Interface mutations in a minibinder against an MmcQ/YjbR family protein

The starting design was an 82-residue helical minibinder modelled against an MmcQ/YjbR family DNA-binding protein from Pseudomonadota. All structures and mutation effects described here were computed rather than measured.

Target sequence: MNWEEAVAFALSLPGTEMSTSYGAPAVKANGHTILSPGREAGSFCLHIDRDTVEMLMETDPDNWWQTPHYAGWPAVLVRHDSADTDRVRLMIERARDQAASRPRPRPRPVKKG

Starting binder sequence: SKEAERNIKELLEYIRQEFKIIKKKIPDSKRDEYNEKKGFFKQIKKDFKALVDDEGDDLSEYRDFYFDTVNFYFNMLELLEQ

Co-folded model of the target and the binder:
Amino acid sequence: MNWEEAVAFALSLPGTEMSTSYGAPAVKANGHTILSPGREAGSFCLHIDRDTVEMLMETDPDNWWQTPHYAGWPAVLVRHDSADTDRVRLMIERARDQAASRPRPRPRPVKKG
Amino acid sequence: SKEAERNIKELLEYIRQEFKIIKKKIPDSKRDEYNEKKGFFKQIKKDFKALVDDEGDDLSEYRDFYFDTVNFYFNMLELLEQ
């Protein structure tokens, strides 16, 4: 599943939208990013809880990994051509469900004093 | 949240250095795109200052900002493609 296919699947789920953050593409659910482009060609980034990230990397490290920018954070890179498509869909659904259950992000503050 | 604030500061400094490298490498045909991404980076720095000045201790706010900044950084690296 490549980036375009992952976006199409994510947008089929309730409450998702295609958006941007500082000009960069992002799929959001309830105002939280769930998918973003990967740094390396042939990958995309899934935003999901840390325990799930660790499970994915331990059980399938060829298809799920982190780079230093994401190390220890609730986000994981997904390999396009090597990923188990059914598992990728399940994890996108889980990420969407998690984002939907979070409070909406606060608007960025304009001024404090 | 002090650790999160420090991590974001380090990321912003890293991105600033990467802009210097990219500026030396890009062709003239990508100058407008470079300037657009530099404009977004200026907005990121303003939004970071506002986040810190709001005295928020909400880790999720710093986490979301960190990911938005990393996503921007990956988008910026597309300047070096082709």

The binder sat on the target through helices 2 and 3. Its Phe40, Gln43, Ile44, Asp47, Phe65 and Phe72 gathered around Tyr22 in a target loop, while its Asp68 hydrogen-bonded to the neighbouring target Ser21. Binder Arg63, Tyr66, Phe67, Val70 and Phe74 covered the surface around target Tyr70, Trp73 and Pro74. Binder Asp54, Glu61, Asp64 and Asp68 formed salt bridges with a basic target stretch containing Arg102, Arg106 and Arg108. Each variant was a mutant of the best design so far, initially this binder, and was compared with it.

The pair p.Phe40Val and p.Glu61Trp weakened predicted binding to the target. Binder Val40 still touched target Tyr22 but no longer reached Gly23. Binder Trp61 lay along target Pro105 to Pro109, replacing a salt bridge to Arg106, and nearby packing on target Tyr70 and Trp73 thinned. Either the smaller side chain or the lost charge could have been responsible.

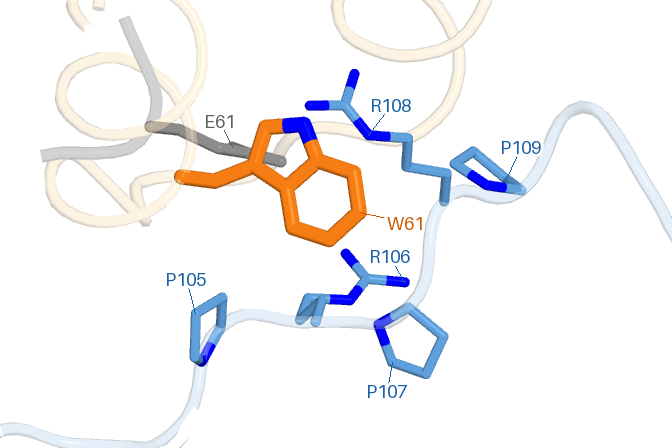
The p.Glu61Trp site beside target Pro105 to Pro109, with the old side chain gray, the new one orange and target residues blue. Only one of the repeated predictions is pictured each time, with dashes for its possible hydrogen bonds; the discussion ignores those that don't recur across predictions.

The mutation p.Ile44Phe appeared to impair modelled binding. The new ring packed against target Tyr22, as isoleucine had, but binder Phe65 and Phe72 both lost contact with that tyrosine. A bulkier residue here probably crowded a pocket that already held several aromatic rings.

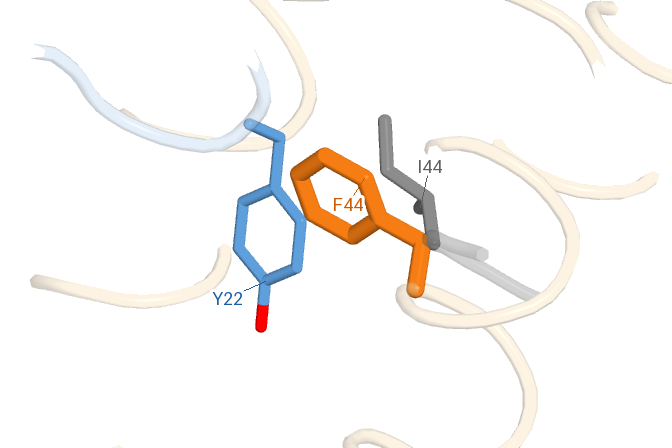
The p.Ile44Phe site with target Tyr22.

Predicted engagement of the target by the p.Phe40Tyr variant stayed about the same. Tyrosine kept the aromatic ring and rested on target Tyr22 and Gly23 just as phenylalanine had. Its added hydroxyl found no hydrogen-bond partner on the target, and the binder retained Phe40.

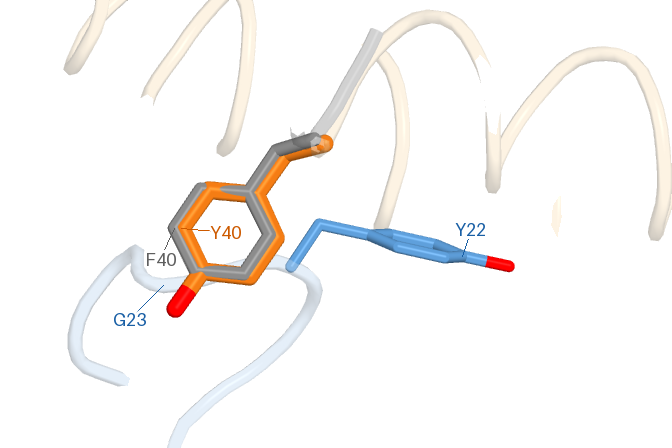
The p.Phe40Tyr site with target Tyr22 and Gly23.

Expected affinity for p.Ile44Val was essentially unaltered. Valine, branched like isoleucine but one carbon smaller, still reached target Tyr22. The salt bridge between binder Asp68 and target Arg108 disappeared without evident cost. The starting design remained the best design so far.

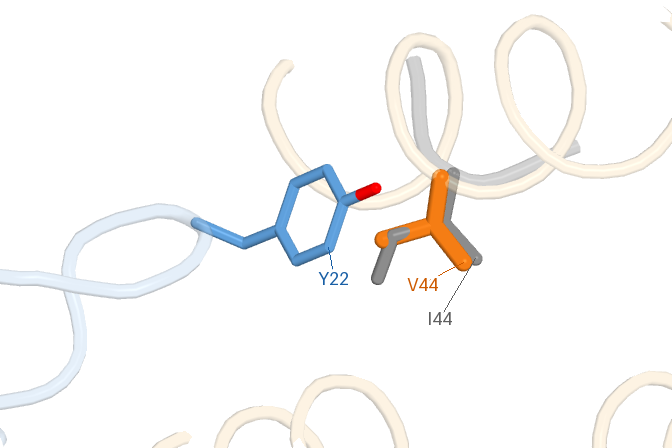
The p.Ile44Val site with target Tyr22.

Together, p.Asp47Gln and p.Asp68Leu greatly weakened predicted binding. The variant could not be placed reliably on the target, so its contacts were unknown. Previously, binder Asp47 had hydrogen-bonded to target Tyr22, and binder Asp68 had bonded to target Ser21 and paired with Arg108. Disruption of these polar anchors was a plausible cause, although the two mutations were not separated.

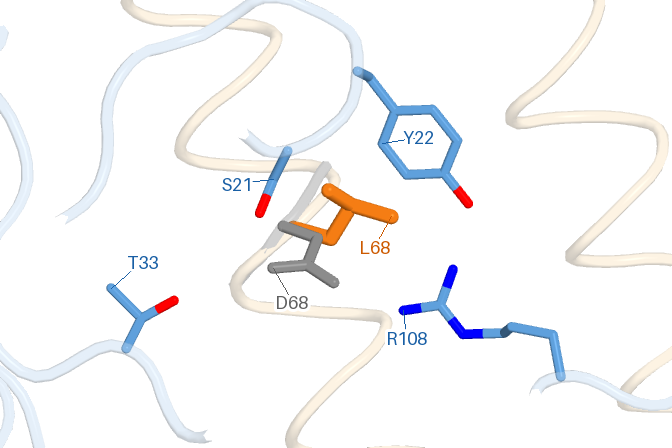
The p.Asp68Leu site, with the variant laid onto the earlier design's pose, near target Ser21, Tyr22, Thr33 and Arg108.

The mutation p.Arg63Glu appeared to improve modelled binding by a large margin. Binder Glu63 preserved the arginine's packing on target Trp73 and Pro74 and added a salt bridge to target Arg50. Reversing the charge probably turned a repulsion into an attraction. Elsewhere, binder Asp68 gained a hydrogen bond to target Thr33, and binder Asn7 and Asn71 met target Trp73 and Ser36, respectively. This variant became the best design so far.

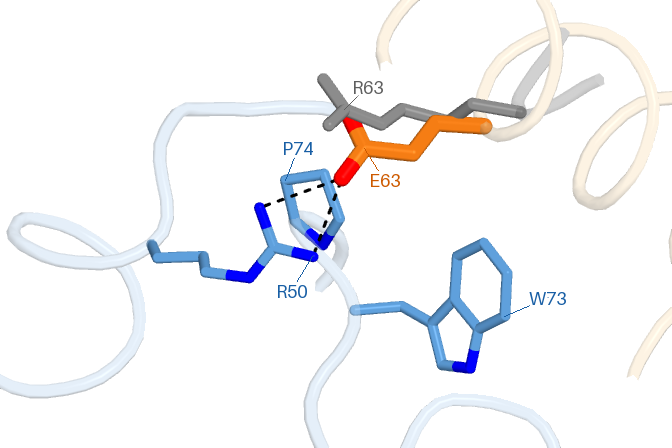
The p.Arg63Glu site with target Arg50, Trp73 and Pro74.

With p.Ile44Val and p.Asp57Ala, predicted engagement of the target intensified. Binder Val44 maintained the contact with target Tyr22. In the binder's loop, Asp57 had lacked a consistent partner, and Ala57 only grazed target Arg106, though binder Asp54 gained packing on target Pro109. Valine alone had been neutral in the earlier background, which hinted at a contribution from the loop mutation without establishing it. Both mutations were carried forward.

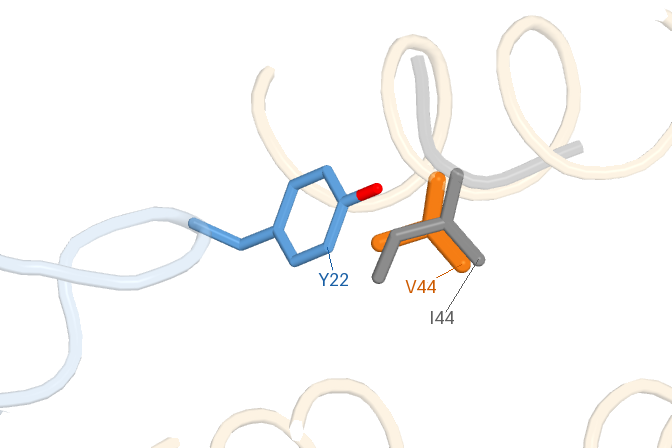
The p.Ile44Val site in the double mutant, beside target Tyr22.

Expected affinity for p.Phe40Leu with p.Glu63Gln was severely compromised. Binder Gln63 still lay against target Trp73 and Pro74, but its neutral amide could not form the salt bridge to Arg50. Binder Leu40 held target Tyr22 and lost Gly23, and the bond from binder Asp68 to target Thr33 also went. The result fitted the earlier benefit of a negative charge at position 63, although the leucine may have shared the blame.

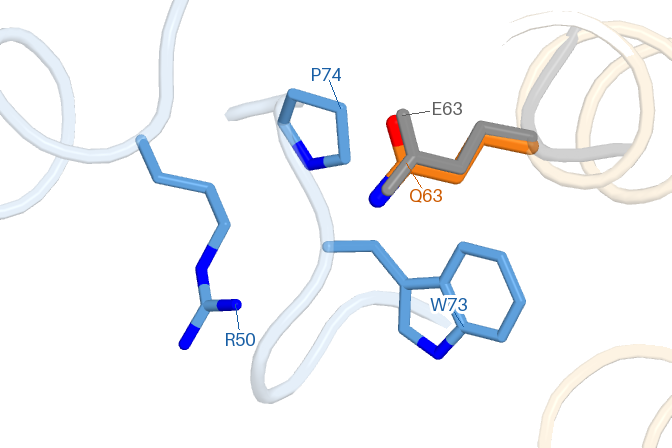
The p.Glu63Gln site with target Arg50, Trp73 and Pro74.

The combination of p.Asn71Tyr and p.Tyr73Leu sharply weakened predicted binding. Binder Tyr71 kept a hydrogen bond to the backbone of target Pro25 and spread onto Ser21, Ala24 and Pro37, while binder Leu73 gave up a marginal contact with target His69. Binder Asn7, Asp54 and Phe65 lost their packing on target Trp73, Pro109 and Tyr22, respectively. The large ring may have shifted the binder, or replacing its Tyr73 may have disturbed its own helices.

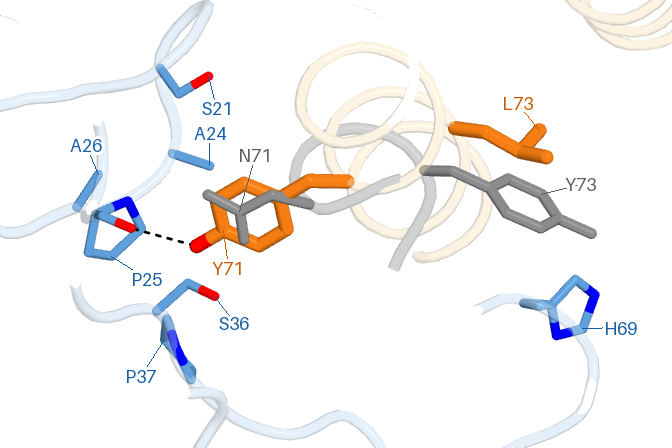
The p.Asn71Tyr and p.Tyr73Leu sites with target Ser21, Ala24, Pro25, Ser36, Pro37 and His69.

The mutations p.Asp68Glu and p.Leu77Tyr appeared to impair modelled binding. Binder Glu68 touched target Ser21 and Tyr22 but lacked the aspartate's hydrogen bonds to Ser21 and Thr33. Binder Tyr77 leaned on target Arg39, as leucine had. The extra methylene at position 68 may have carried the carboxylate past its hydroxyl partners, though that mutation was not tested alone.

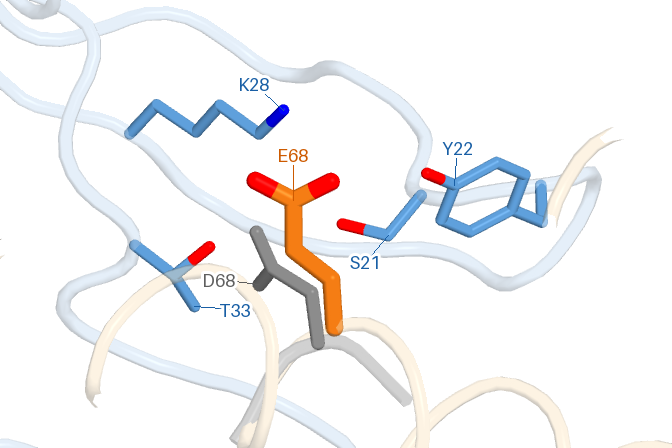
The p.Asp68Glu site with target Ser21, Tyr22, Lys28 and Thr33.

Predicted engagement by the variant carrying p.Phe74Val and p.Leu77Phe waned. Binder Phe74 had spanned target Arg39, His69 and Tyr70, whereas valine reached only Pro37 and Arg39. Binder Phe77 simply continued the leucine's contact with target Arg39. A ring placed about one helical turn away apparently could not stand in for the one removed.

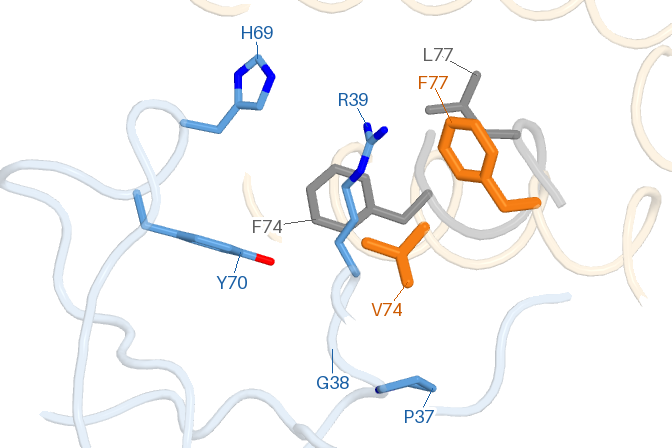
The p.Phe74Val and p.Leu77Phe sites with target Pro37 to Arg39, His69 and Tyr70.

Expected affinity for p.Phe74Glu was compromised. Glutamate stayed against target Arg39 and Tyr70 and even hydrogen-bonded to the tyrosine, but it lost His69 and formed no salt bridge with the arginine. Taken with the valine variant, this suggested that the site suited a broad aromatic face better than a small or charged side chain.

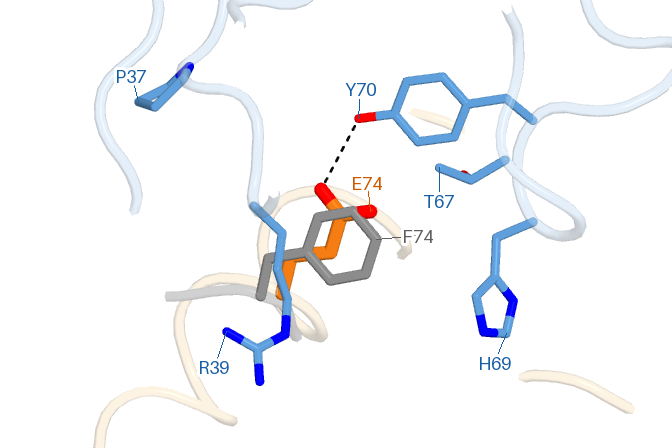
The p.Phe74Glu site with target Pro37, Arg39, Thr67, His69 and Tyr70.

The mutation p.Asp54Trp weakened predicted binding. In the binder's loop, tryptophan lay against target Arg106, Arg108 and Pro109 but gave up the aspartate's salt bridge to Arg106. A hydrogen bond from binder Ser60 to target Arg102 was also lost. Along this basic stretch, complementary charge seemed to be worth more than added surface.

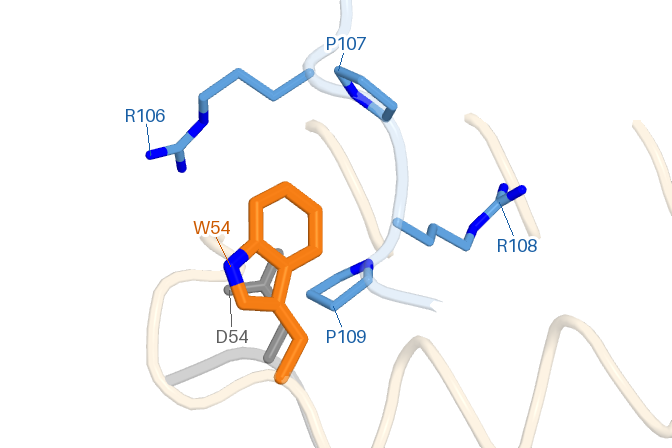
The p.Asp54Trp site with target Arg106 to Pro109.

The pair p.Glu61Leu and p.Glu81Gln appeared to impair modelled binding. Binder Glu61 had paired with target Arg106 and Arg108, whereas leucine touched only Pro105. Binder Gln81 lost the salt bridge to target Arg39, and binder Leu77 also came away from that arginine. Removing the negative charges was the likely cost, but the share of each was unresolved.

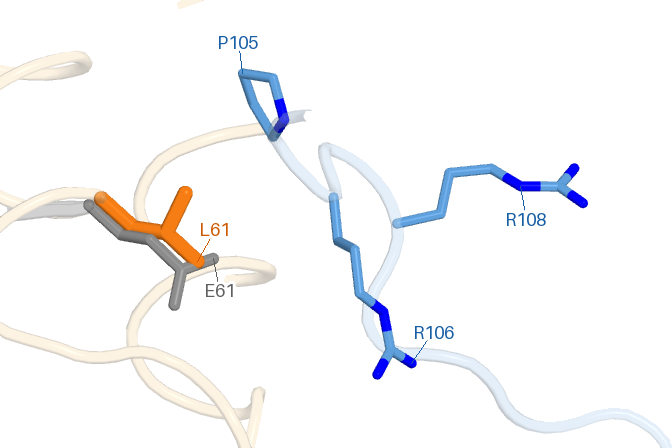
The p.Glu61Leu site with target Pro105, Arg106 and Arg108.

With p.Gly56Glu and p.Phe67Leu, predicted engagement of the target intensified. Binder Glu56 kept the glycine's backbone hydrogen bond to target Arg106 and added a salt bridge to it. Binder Leu67 retained target His47, Tyr70 and Ala75, gave up Thr33, Ser36 and Cys45, and picked up Pro74. The gain could have come from the new charge pair, an easier fit for the smaller hydrophobic residue, or both. This variant became the best design so far.

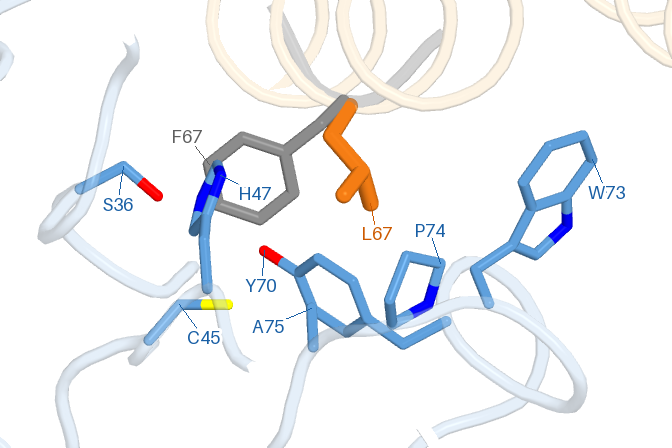
The p.Phe67Leu site with target Ser36, Cys45, His47, Tyr70 and Trp73 to Ala75.

Expected affinity for p.Asp53Glu with p.Ser60Leu was about the same. Binder Glu53 lost the aspartate's contact with target Lys111, and binder Leu60 exchanged a hydrogen bond to target Arg102 for packing against it. Either these interactions mattered little or the changes offset each other. Neither mutation was kept.

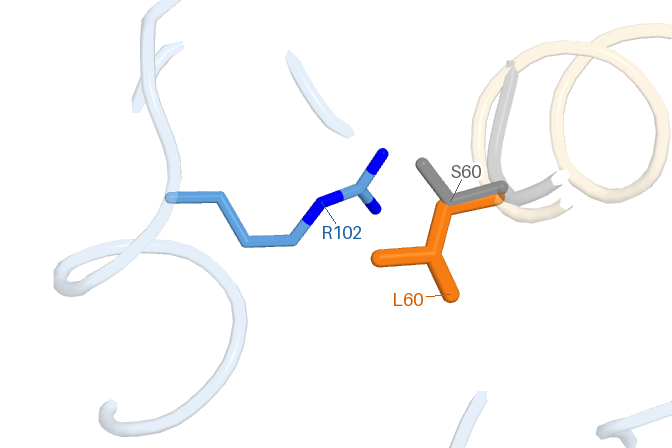
The p.Ser60Leu site with target Arg102.

Together, p.Leu51Val and p.Tyr66Ile weakened predicted binding. Binder Val51 still touched target Arg108. Binder Ile66 stayed on target Trp73 but lost both the tyrosine's packing on His69 and its hydrogen bond to that residue's backbone. This was the more obvious explanation, although binder Asp54 and Phe65 also lost packing contacts and the valine could have contributed.

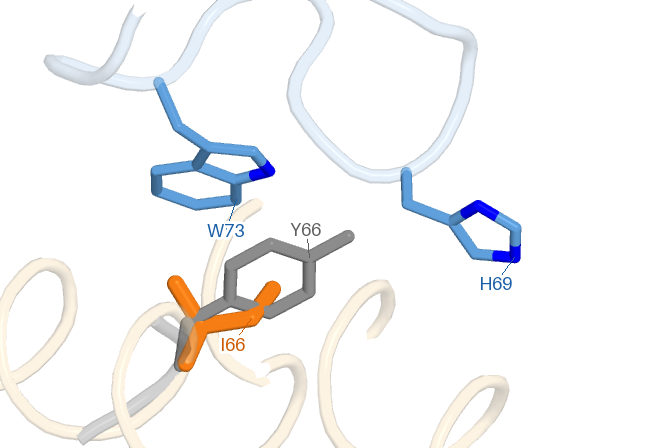
The p.Tyr66Ile site with target His69 and Trp73.

The mutation p.Glu61Asp appeared to have little effect on modelled binding. The shorter side chain lost the salt bridges to target Arg106 and Arg108 and merely brushed Arg102, so the contacts did not explain the tolerance. Keeping a negative charge near the basic stretch may have been enough. The binder retained Glu61.

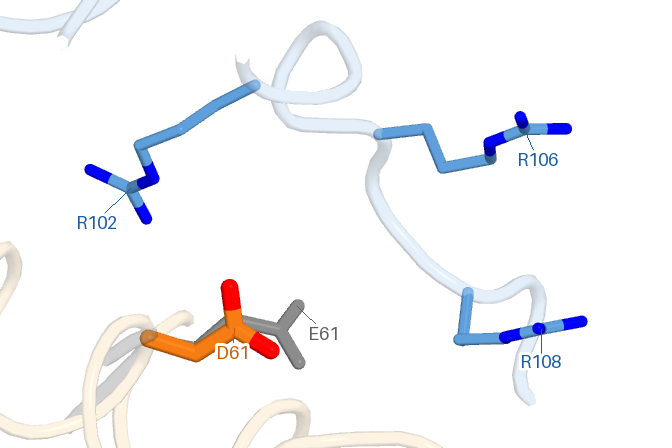
The p.Glu61Asp site with target Arg102, Arg106 and Arg108.

The best design overall carried p.Ile44Val, p.Gly56Glu, p.Asp57Ala, p.Arg63Glu and p.Phe67Leu. Its predicted binding was far better than that of the starting design, and its interface was modelled with confidence.

Final binder sequence: SKEAERNIKELLEYIRQEFKIIKKKIPDSKRDEYNEKKGFFKQVKKDFKALVDDEEADLSEYEDFYLDTVNFYFNMLELLEQ

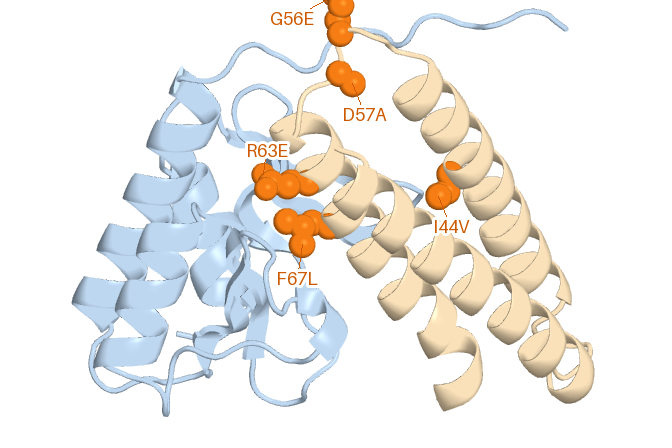
The whole final complex, with the target pale blue, the binder pale orange and side chains that differ from the start as orange spheres.

The predictions favored a binder that met the target's arginines with acidic side chains. The clearest case was binder Glu63 opposite target Arg50. Binder Asp54, Glu56 and either acid at position 61 suited the stretch around target Arg106, while binder Asp64 and Glu81 paired with target Arg102 and Arg39. Around target Tyr22, the favored designs had phenylalanine or tyrosine at binder position 40 and valine or isoleucine at 44. Over target His69, Tyr70 and Trp73, they had aromatic residues at binder positions 66 and 74, with leucine sufficient at 67. Short polar side chains at binder Asp47, Asp68 and Asn71 supplied hydrogen bonds, although the evidence for them came only from paired mutations.

The predictions argued against a positive or neutral residue at binder position 63, a bulky ring at 44, loss of the ring at 74, and hydrophobic replacements for the acids at 54 and, less certainly, 61. Larger residues at 68 and 71 also appeared only in poorer variants. Touching more of the target did not by itself improve predicted binding, which seemed to depend more on matching charge and side-chain size to each site.